User: What surface does this minibinder cover on its target, an SCP2 domain-containing protein from Actinomycetota?

Target: MLTDTDPRAAAFVNLHAVLGAVPELVRRVPEARALLDVDPRPVSIAFAVRGGPRAVLAFRDGAVRLVPDRTIGTVLLPFTSPEAFNRMIDGAAPPVPVTGLHRVGFLMRVFAPLTELLTRYLRPSAEDLADPAFRATSTALTLHVAVAAAAQLANEDRSGRFSAAHTADGDVALEVTGSLAYTLRVRDHRMTFLPEPSPSPRAALTFADLDTAGALLAGKVSALACLGDGRMAMRGHIAMVDNVNRILDRVGQYLGE

Starting binder: SLSFLLAMVEFALSGYEYDENDFDDYREYMKELMFSKGLRLIKKNTEFTKENVYSKLLEIEDIVNKIFDGLDEDEIESLDEEDAEELFLKAQ

The two are predicted to dock like this:
């Protein structure tokens, strides 16, 4: 079915957007940085998905980087299929490293707690969201994941590729007034996520505040309602924003709204 | 949760042959080889259970780290598989 999610595209989202948010988690959350201090020796975790994506999470100097298209690292996690990787991400199957057992302390004391912390921020409880500071960080991280996922779906999902094929070249800014800005860079109908403001956006989608962005990402309000009352605005090349919005709706289908 | 560590142990004991070229450098390759040798040596006298697997793996990691903290890069570059096993036995 054209509207069904694609396991391969889901694997790209899970690796590049969900696990790809670990660097931003470390940048934003003191508890995440404290976890890195438990075992600060350099280490990398390579994810290799047959028929799907590959990348390395590199940990060093209190920071994390996601390195796409790389499979050499300390800990190697191979997956026989996109479906197998997605099951591990969903918690339905354990990871089984083929190398890197000599870093089991890091895996258990740092990486596992770090993934638990990411999950807490991306799927927070009502109690978590009652704390304004937690809610703001959770919303920023969820938006980071959503925009990164939009780039992956624009490139890998049949519906997303269709929208991307109708999107002009240039940067689309995704902004929260007074808070943050991310960039979707369009080139030759492919999208790249940049976790930084565009120097020269051709179009922008702007949320009035983080709470508006969070409510929209959670499916609690409609984009049309937010546009109608000024909580959300579009500027510049509107057709680019419309295509990005269609891809963001598709992201909701992959991430469970 | 801890049952995946048992799966990792079963894989490591399966006879998987490490390729030096899959590692960032020789230090990481030799650490993994020494860990694997240590795991086999501990397995001879220890049944790995859900209750003890993590602590046993940490003991092996600590031994490997202490050995390598005592070696310089030239010494590490000259190690082979037999050296790794012998050093682990002595440190155990």
């Amino acid at each position: 079915m054209l509207t069904d999610t694609d396991p391969r595209a889901a694997a790209f989202v899970n690796l590049h957007a969900v696990l790809g948010a670990v660097p931003e988690l470390v940048r934003r959350v003191p508890e995440a940085r404290a976890l890195l201090d438990v075992d600060p020796r350099p280490v990398s975790i390579a994810f290799a998905v047959r028929g799907g994506p590959r990348a390395v999470l590199a940990f060093r100097d209190g920071a994390v980087r996601l390195v796409p298209d790389r499979t050499i690292g300390t800990v190697l996690l191979p997956f026989t299929s996109p479906e197998a990787f997605n099951r591990m991400i969903d918690g339905a199957a354990p990871p089984v490293p083929v190398t890197g057992l000599h870093r089991v302390g890091f895996l258990m004391r740092v990486f596992a707690p770090l993934t638990e912390l990411l999950t807490r921020y991306l799927r927070p409880s009502a109690e978590d969201l009652a704390d304004p500071a937690f809610r703001a960080t959770s919303t920023a991280l969820t938006l980071h994941v959503a925009v990164a996922a939009a780039a992956q779906l624009a490139n890998e999902d049949r519906s997303g590729r269709f929208s991307a094929a109708h999107t002009a070249d240039g940067d689309v800014a995704l902004e929260v007034t007074g808070s943050l800005a991310y960039t979707l860079r369009v080139r030759d109908h492919r999208m790249t996520f940049l976790p930084e403001p565009s120097p020269s956006p051709r179009a922008a989608l702007t949320f009035a505040d983080l709470d508006t962005a969070g409510a929209l990402l959670a499916g609690k309000v409609s984009a049309l309602a937010c546009l109608g009352d000024g909580r959300m605005a579009m500027r510049g090349h509107i057709a680019m924003v419309d295509n990005v919005n269609r891809i963001l709706d598709r992201v909701g289908q992959y991430l469970g709204e | 949760s801890l049952s995946f560590l048992l799966a990792m142990v079963e894989f490591a004991l399966s006879g998987y042959e490490y390729d030096e070229n899959d590692f960032d450098d020789y230090r990481e390759y030799m650490k993994e080889l020494m860990f694997s040798k240590g795991l086999r040596l501990i397995k001879k006298n220890t049944e790995f259970t859900k209750e003890n697997v993590y602590s046993k793996l940490l003991e092996i990691e600590d031994i490997v780290n202490k050995i390598f903290d005592g070696l310089d890069e030239d010494e590490i570059e000259s190690l082979d598989e037999e050296d790794a096993e012998e050093l682990f036995l002595k440190a155990q």

Expert: Three binder helices and a loop cover the target's largely nonpolar loop from P94 to R103 and the helix that follows, with target R41 and R70 nearby. All structures and effects described here are computed predictions for the interface, not measurements. Each mutant is compared with the template, the best design so far.

User: What happens with Y to W at position 18, E to H at 32 and Y to V at 54?

Expert: Predicted affinity falls. Binder E32, in helix 2, hydrogen-bonds to the target backbone from G100 to H102, whereas H32 only grazes that loop. Binder V54 loses most of the tyrosine's packing against target V104 and M108, while W18 still meets target T99. No swap can be blamed individually.

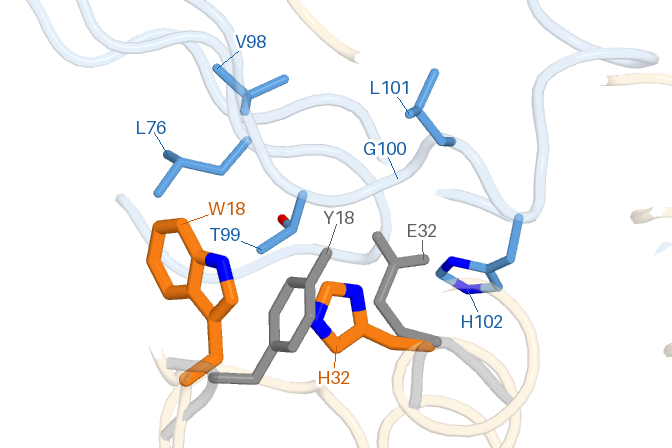
Binder E to H at 32 and Y to W at 18, with old side chains gray, new ones orange and target residues, including V98 to H102, blue. Each close-up shows one of several predicted models, with close polar atoms joined by dashes; the text follows the consensus of the predictions, so the two can differ.

User: And Y to K at position 54?

Expert: Predicted binding is essentially unchanged, so the tyrosine stays. In helix 3, lysine keeps contact with target M108 but leaves V104, which binder M8 picks up. The ring appears dispensable.

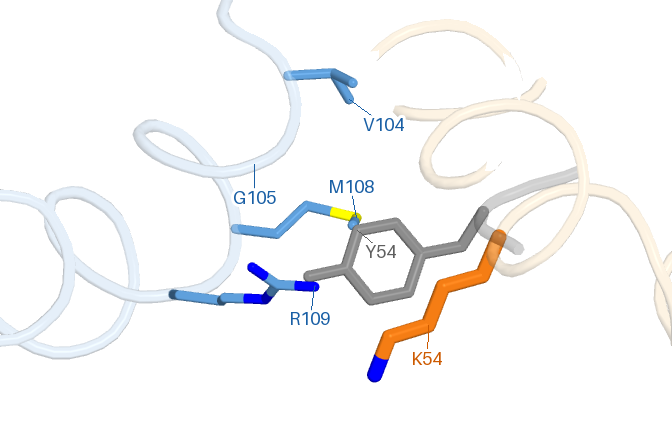
Y to K at 54, beside target V104, M108 and R109.

User: R to K at position 40?

Expert: Computed binding holds level, and the template stands. Neither positive side chain makes lasting contact with the target from this helix 2 site.

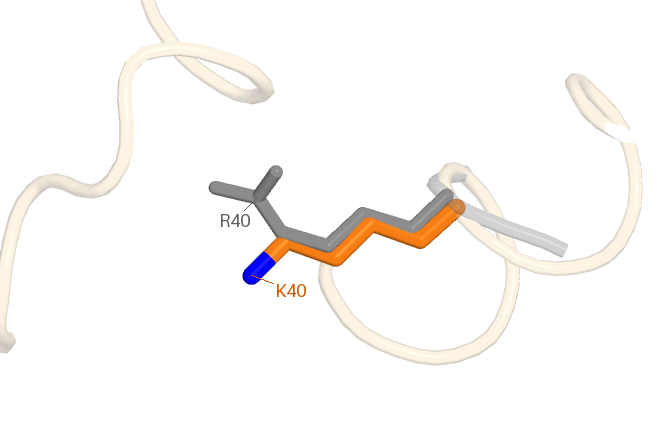
R to K at 40, with no target residue near enough to draw.

User: What about E to M at position 28?

Expert: The calculation disfavors it. Binder E28, in helix 2, hydrogen-bonds to target H102, while methionine only brushes H102 and T74. Losing that polar partner probably explains the drop.

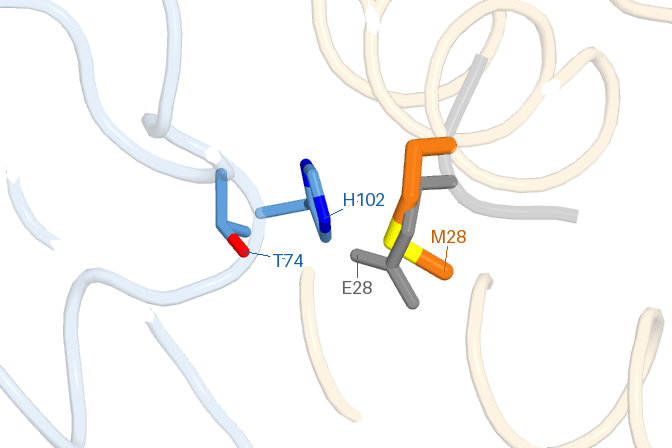
E to M at 28, near target T74 and H102.

User: E to D at position 61?

Expert: Predicted affinity falls sharply. From helix 3, binder E61 forms a salt bridge with target R41, lies against H102 and R103, and hydrogen-bonds to the backbone of V104 and G105. Aspartate keeps only the salt bridge. One carbon shorter, it apparently cannot reach the start of the target helix, where free backbone NH groups suit a carboxylate.

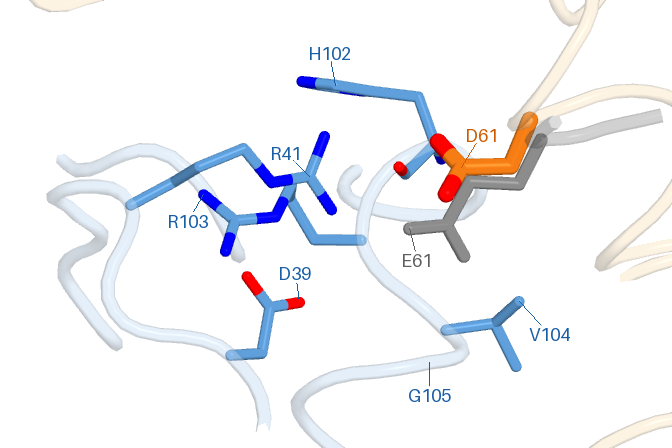
E to D at 61, with target R41 and H102 to G105.

User: How does L to F at position 57 fare?

Expert: Computed binding goes down steeply. Both helix 3 side chains touch target V104, but binder E61 loses its bond to that residue's backbone, and binder L5 leaves target M108. The bulkier ring may push its neighbors out of place.

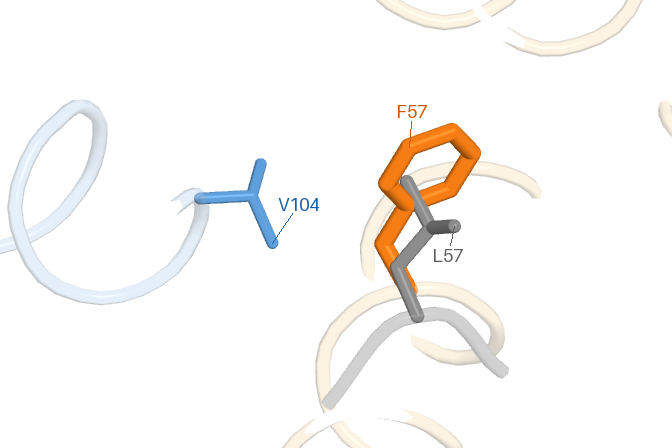
L to F at 57, beside target V104.

User: L to I at position 41?

Expert: Predicted binding stays about the same, and leucine is retained. This helix 2 position has no consistent target partner with either isomer.

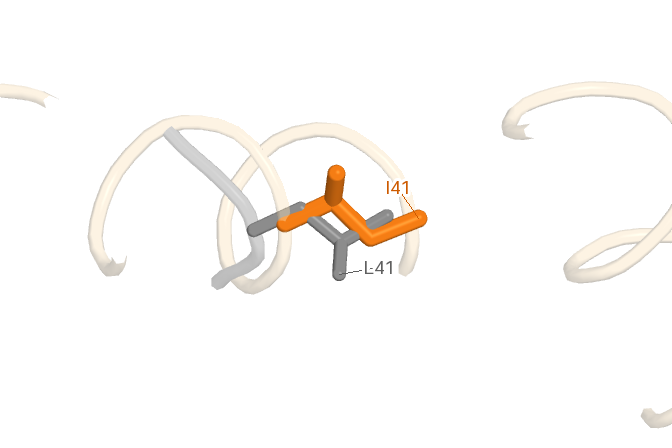
L to I at 41, with no target residue within drawing range.

User: And F to Y at position 4?

Expert: The calculation shows no real preference, so the template remains. In helix 1, tyrosine still rests on target P94 but loses M108, seemingly at little cost.

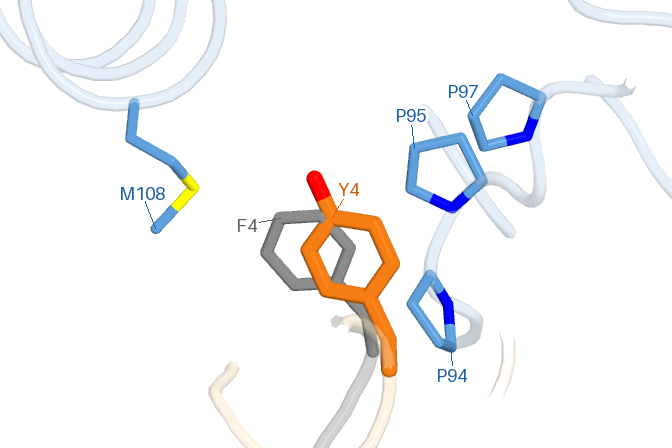
F to Y at 4, among target P94, P95, P97 and M108.

User: D to E at position 24?

Expert: Predicted affinity rises, and this mutant becomes the template. The binder loop residue trades a salt bridge with target R70 for hydrogen bonds to S44 and T74 and packing against G73. The extra carbon plausibly lets the same charge reach a better polar site.

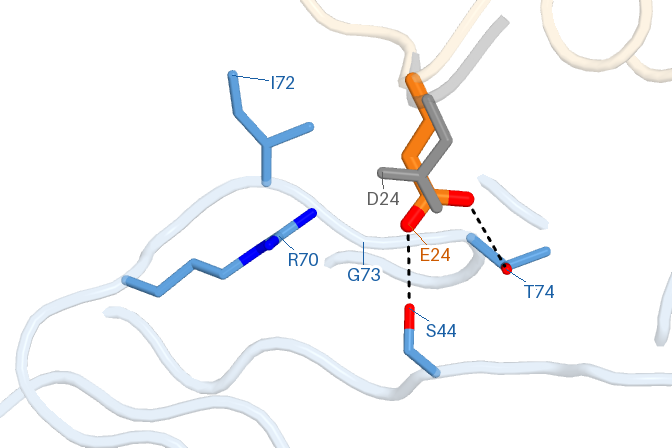
D to E at 24, with target S44, R70, G73 and T74.

User: What of F to Y at position 11, F to A at 23 and F to E at 35?

Expert: Predicted binding is greatly reduced, and no reliable complex emerges. In the template, these rings cover target V98, T99, L101 and H102. Stripping away nonpolar surface and adding charge may undo that packing, though the swaps cannot be separated.

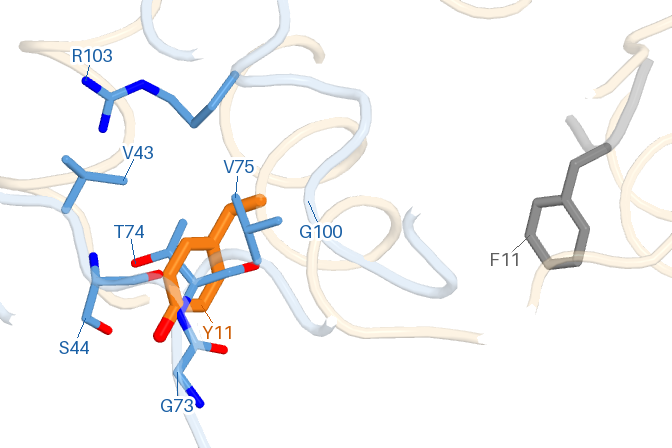
F to Y at 11, overlaid on the template's pose, with target V43, S44, T74 and G100.

User: F to M at position 11, F to I at 23 and L to F at 57?

Expert: This mutant is strongly disfavored by the calculation. Its placement is too uncertain for new contacts to be read. Two rings facing target V98 and T99 are gone, but binder F57 was already costly alone, so their contribution is unclear.

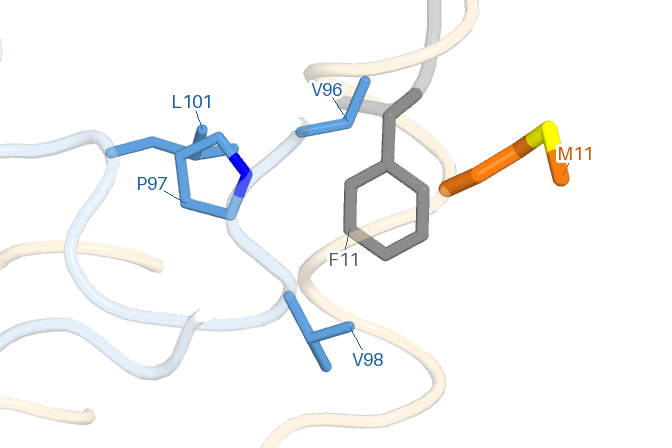
F to M at 11, overlaid on the template's pose, with target V96, P97, V98 and L101.

User: E to Y at position 32?

Expert: Computed binding goes down. Tyrosine merely skims target H102, giving up glutamate's backbone bonds from G100 to H102. A ring seems a poor substitute for the carboxylate, even though binder Y54 gains a bond to target R109.

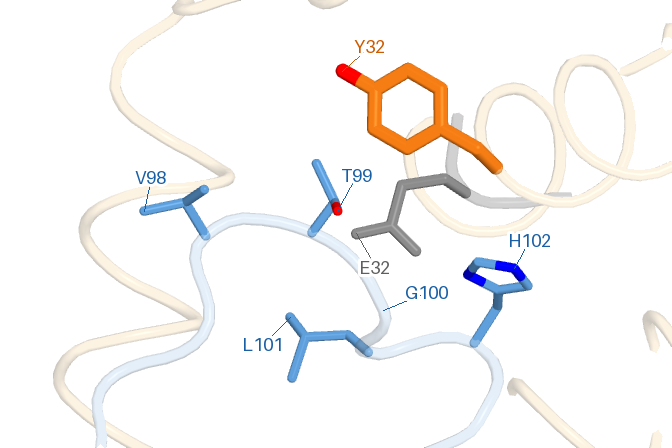
E to Y at 32, against target V98 to H102.

User: And E to D at position 32?

Expert: Predicted binding is improved, and the swap joins the template. Aspartate preserves those backbone bonds, while binder Y18 gains packing and a backbone hydrogen bond at target V98. The shorter acid may let the binder settle closer to the loop.

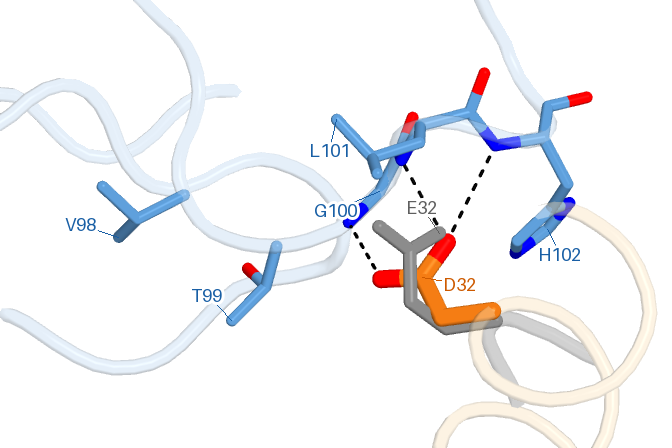
E to D at 32, against target V98 to H102.

User: A to G at position 7, L to V at 39 and N to D at 65?

Expert: Computed binding goes up, so all three carry forward. In helix 3, binder D65 turns a hydrogen bond with target R41 into a salt bridge. Binder position 7 still only grazes target V96, and 39 has no regular partner. The charge pair is a plausible cause, but no mutant isolates it.

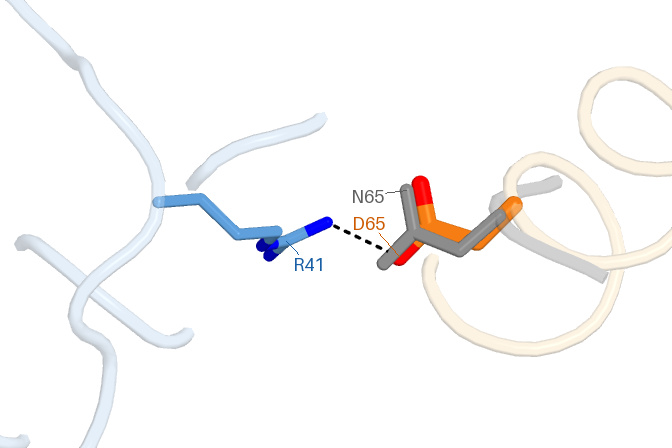
N to D at 65, beside target R41.

User: D to P at position 32, L to S at 57 and E to Q at 61?

Expert: Predicted affinity drops heavily, leaving no trustworthy binding arrangement. The swaps remove two carboxylates that bond to the target backbone and a leucine covering target V104, and proline may distort helix 2. Any of these could contribute.

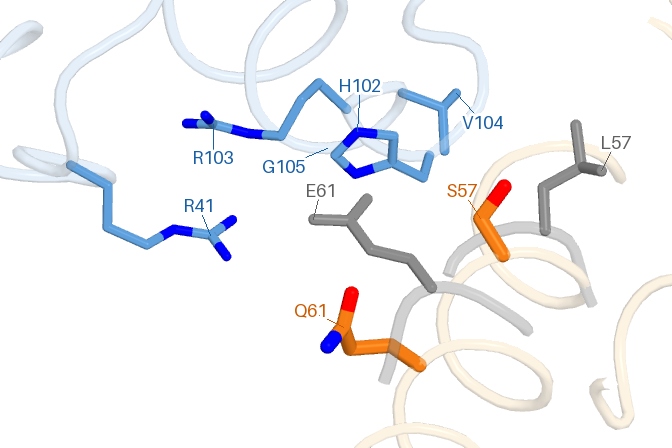
E to Q at 61 and L to S at 57, overlaid on the template's pose, with target R41 and H102 to G105.

User: Y to L at position 54?

Expert: Predicted binding hardly moves, and the template keeps tyrosine. Leucine retains packing against target M108 without the hydrogen bond to R109, suggesting that bond adds little.

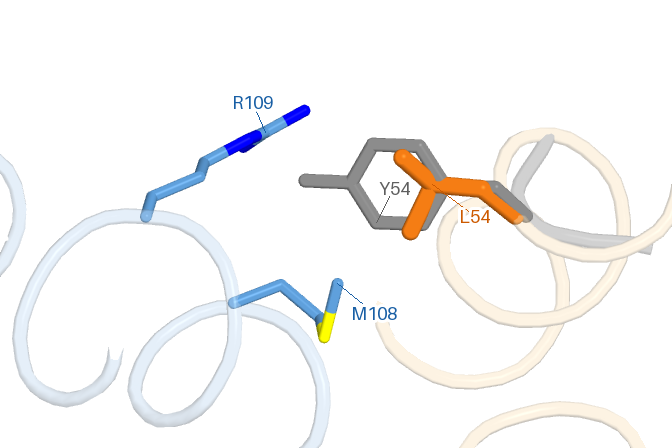
Y to L at 54, near target M108 and R109.

User: Which design comes out best, and what does this target want?

Expert: The best design carries G7, E24, D32, V39 and D65, and its predicted binding is far better than the starting binder's.

Its sequence: SLSFLLGMVEFALSGYEYDENDFEDYREYMKDLMFSKGVRLIKKNTEFTKENVYSKLLEIEDIVDKIFDGLDEDEIESLDEEDAEELFLKAQ

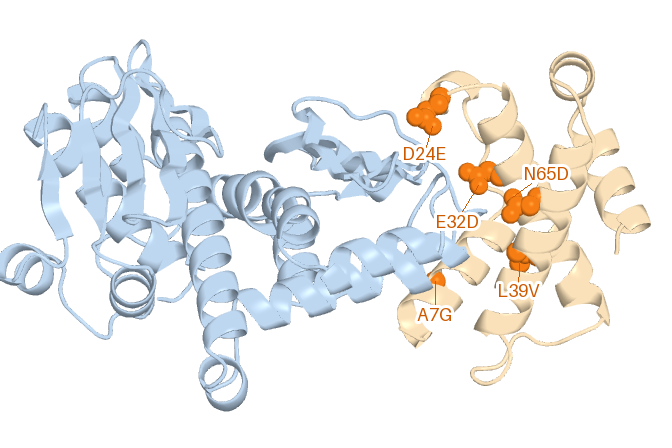
The whole final complex, with the target pale blue, the binder pale orange and side chains that differ from the start as orange spheres.

The predictions favor acids whose length fits the site. That means aspartate at binder position 32 for the target backbone from G100 to H102, glutamate at 61 for target V104, G105 and R41, and glutamate at 24 for target T74. They also favor keeping binder E28 beside target H102 and, less certainly, placing D65 beside target R41.

Around these, the best model keeps nonpolar packing from binder F4, L5, M8, F11, Y18, F23, F35 and L57 across the target's loop and helix, though most are not tested singly. Binder positions 4, 40, 41 and 54 tolerate the single swaps tried. The calculations argue against shortening E61, putting a ring at 32 or 57, or making 28 nonpolar, and they suggest caution in replacing several interface phenylalanines at once.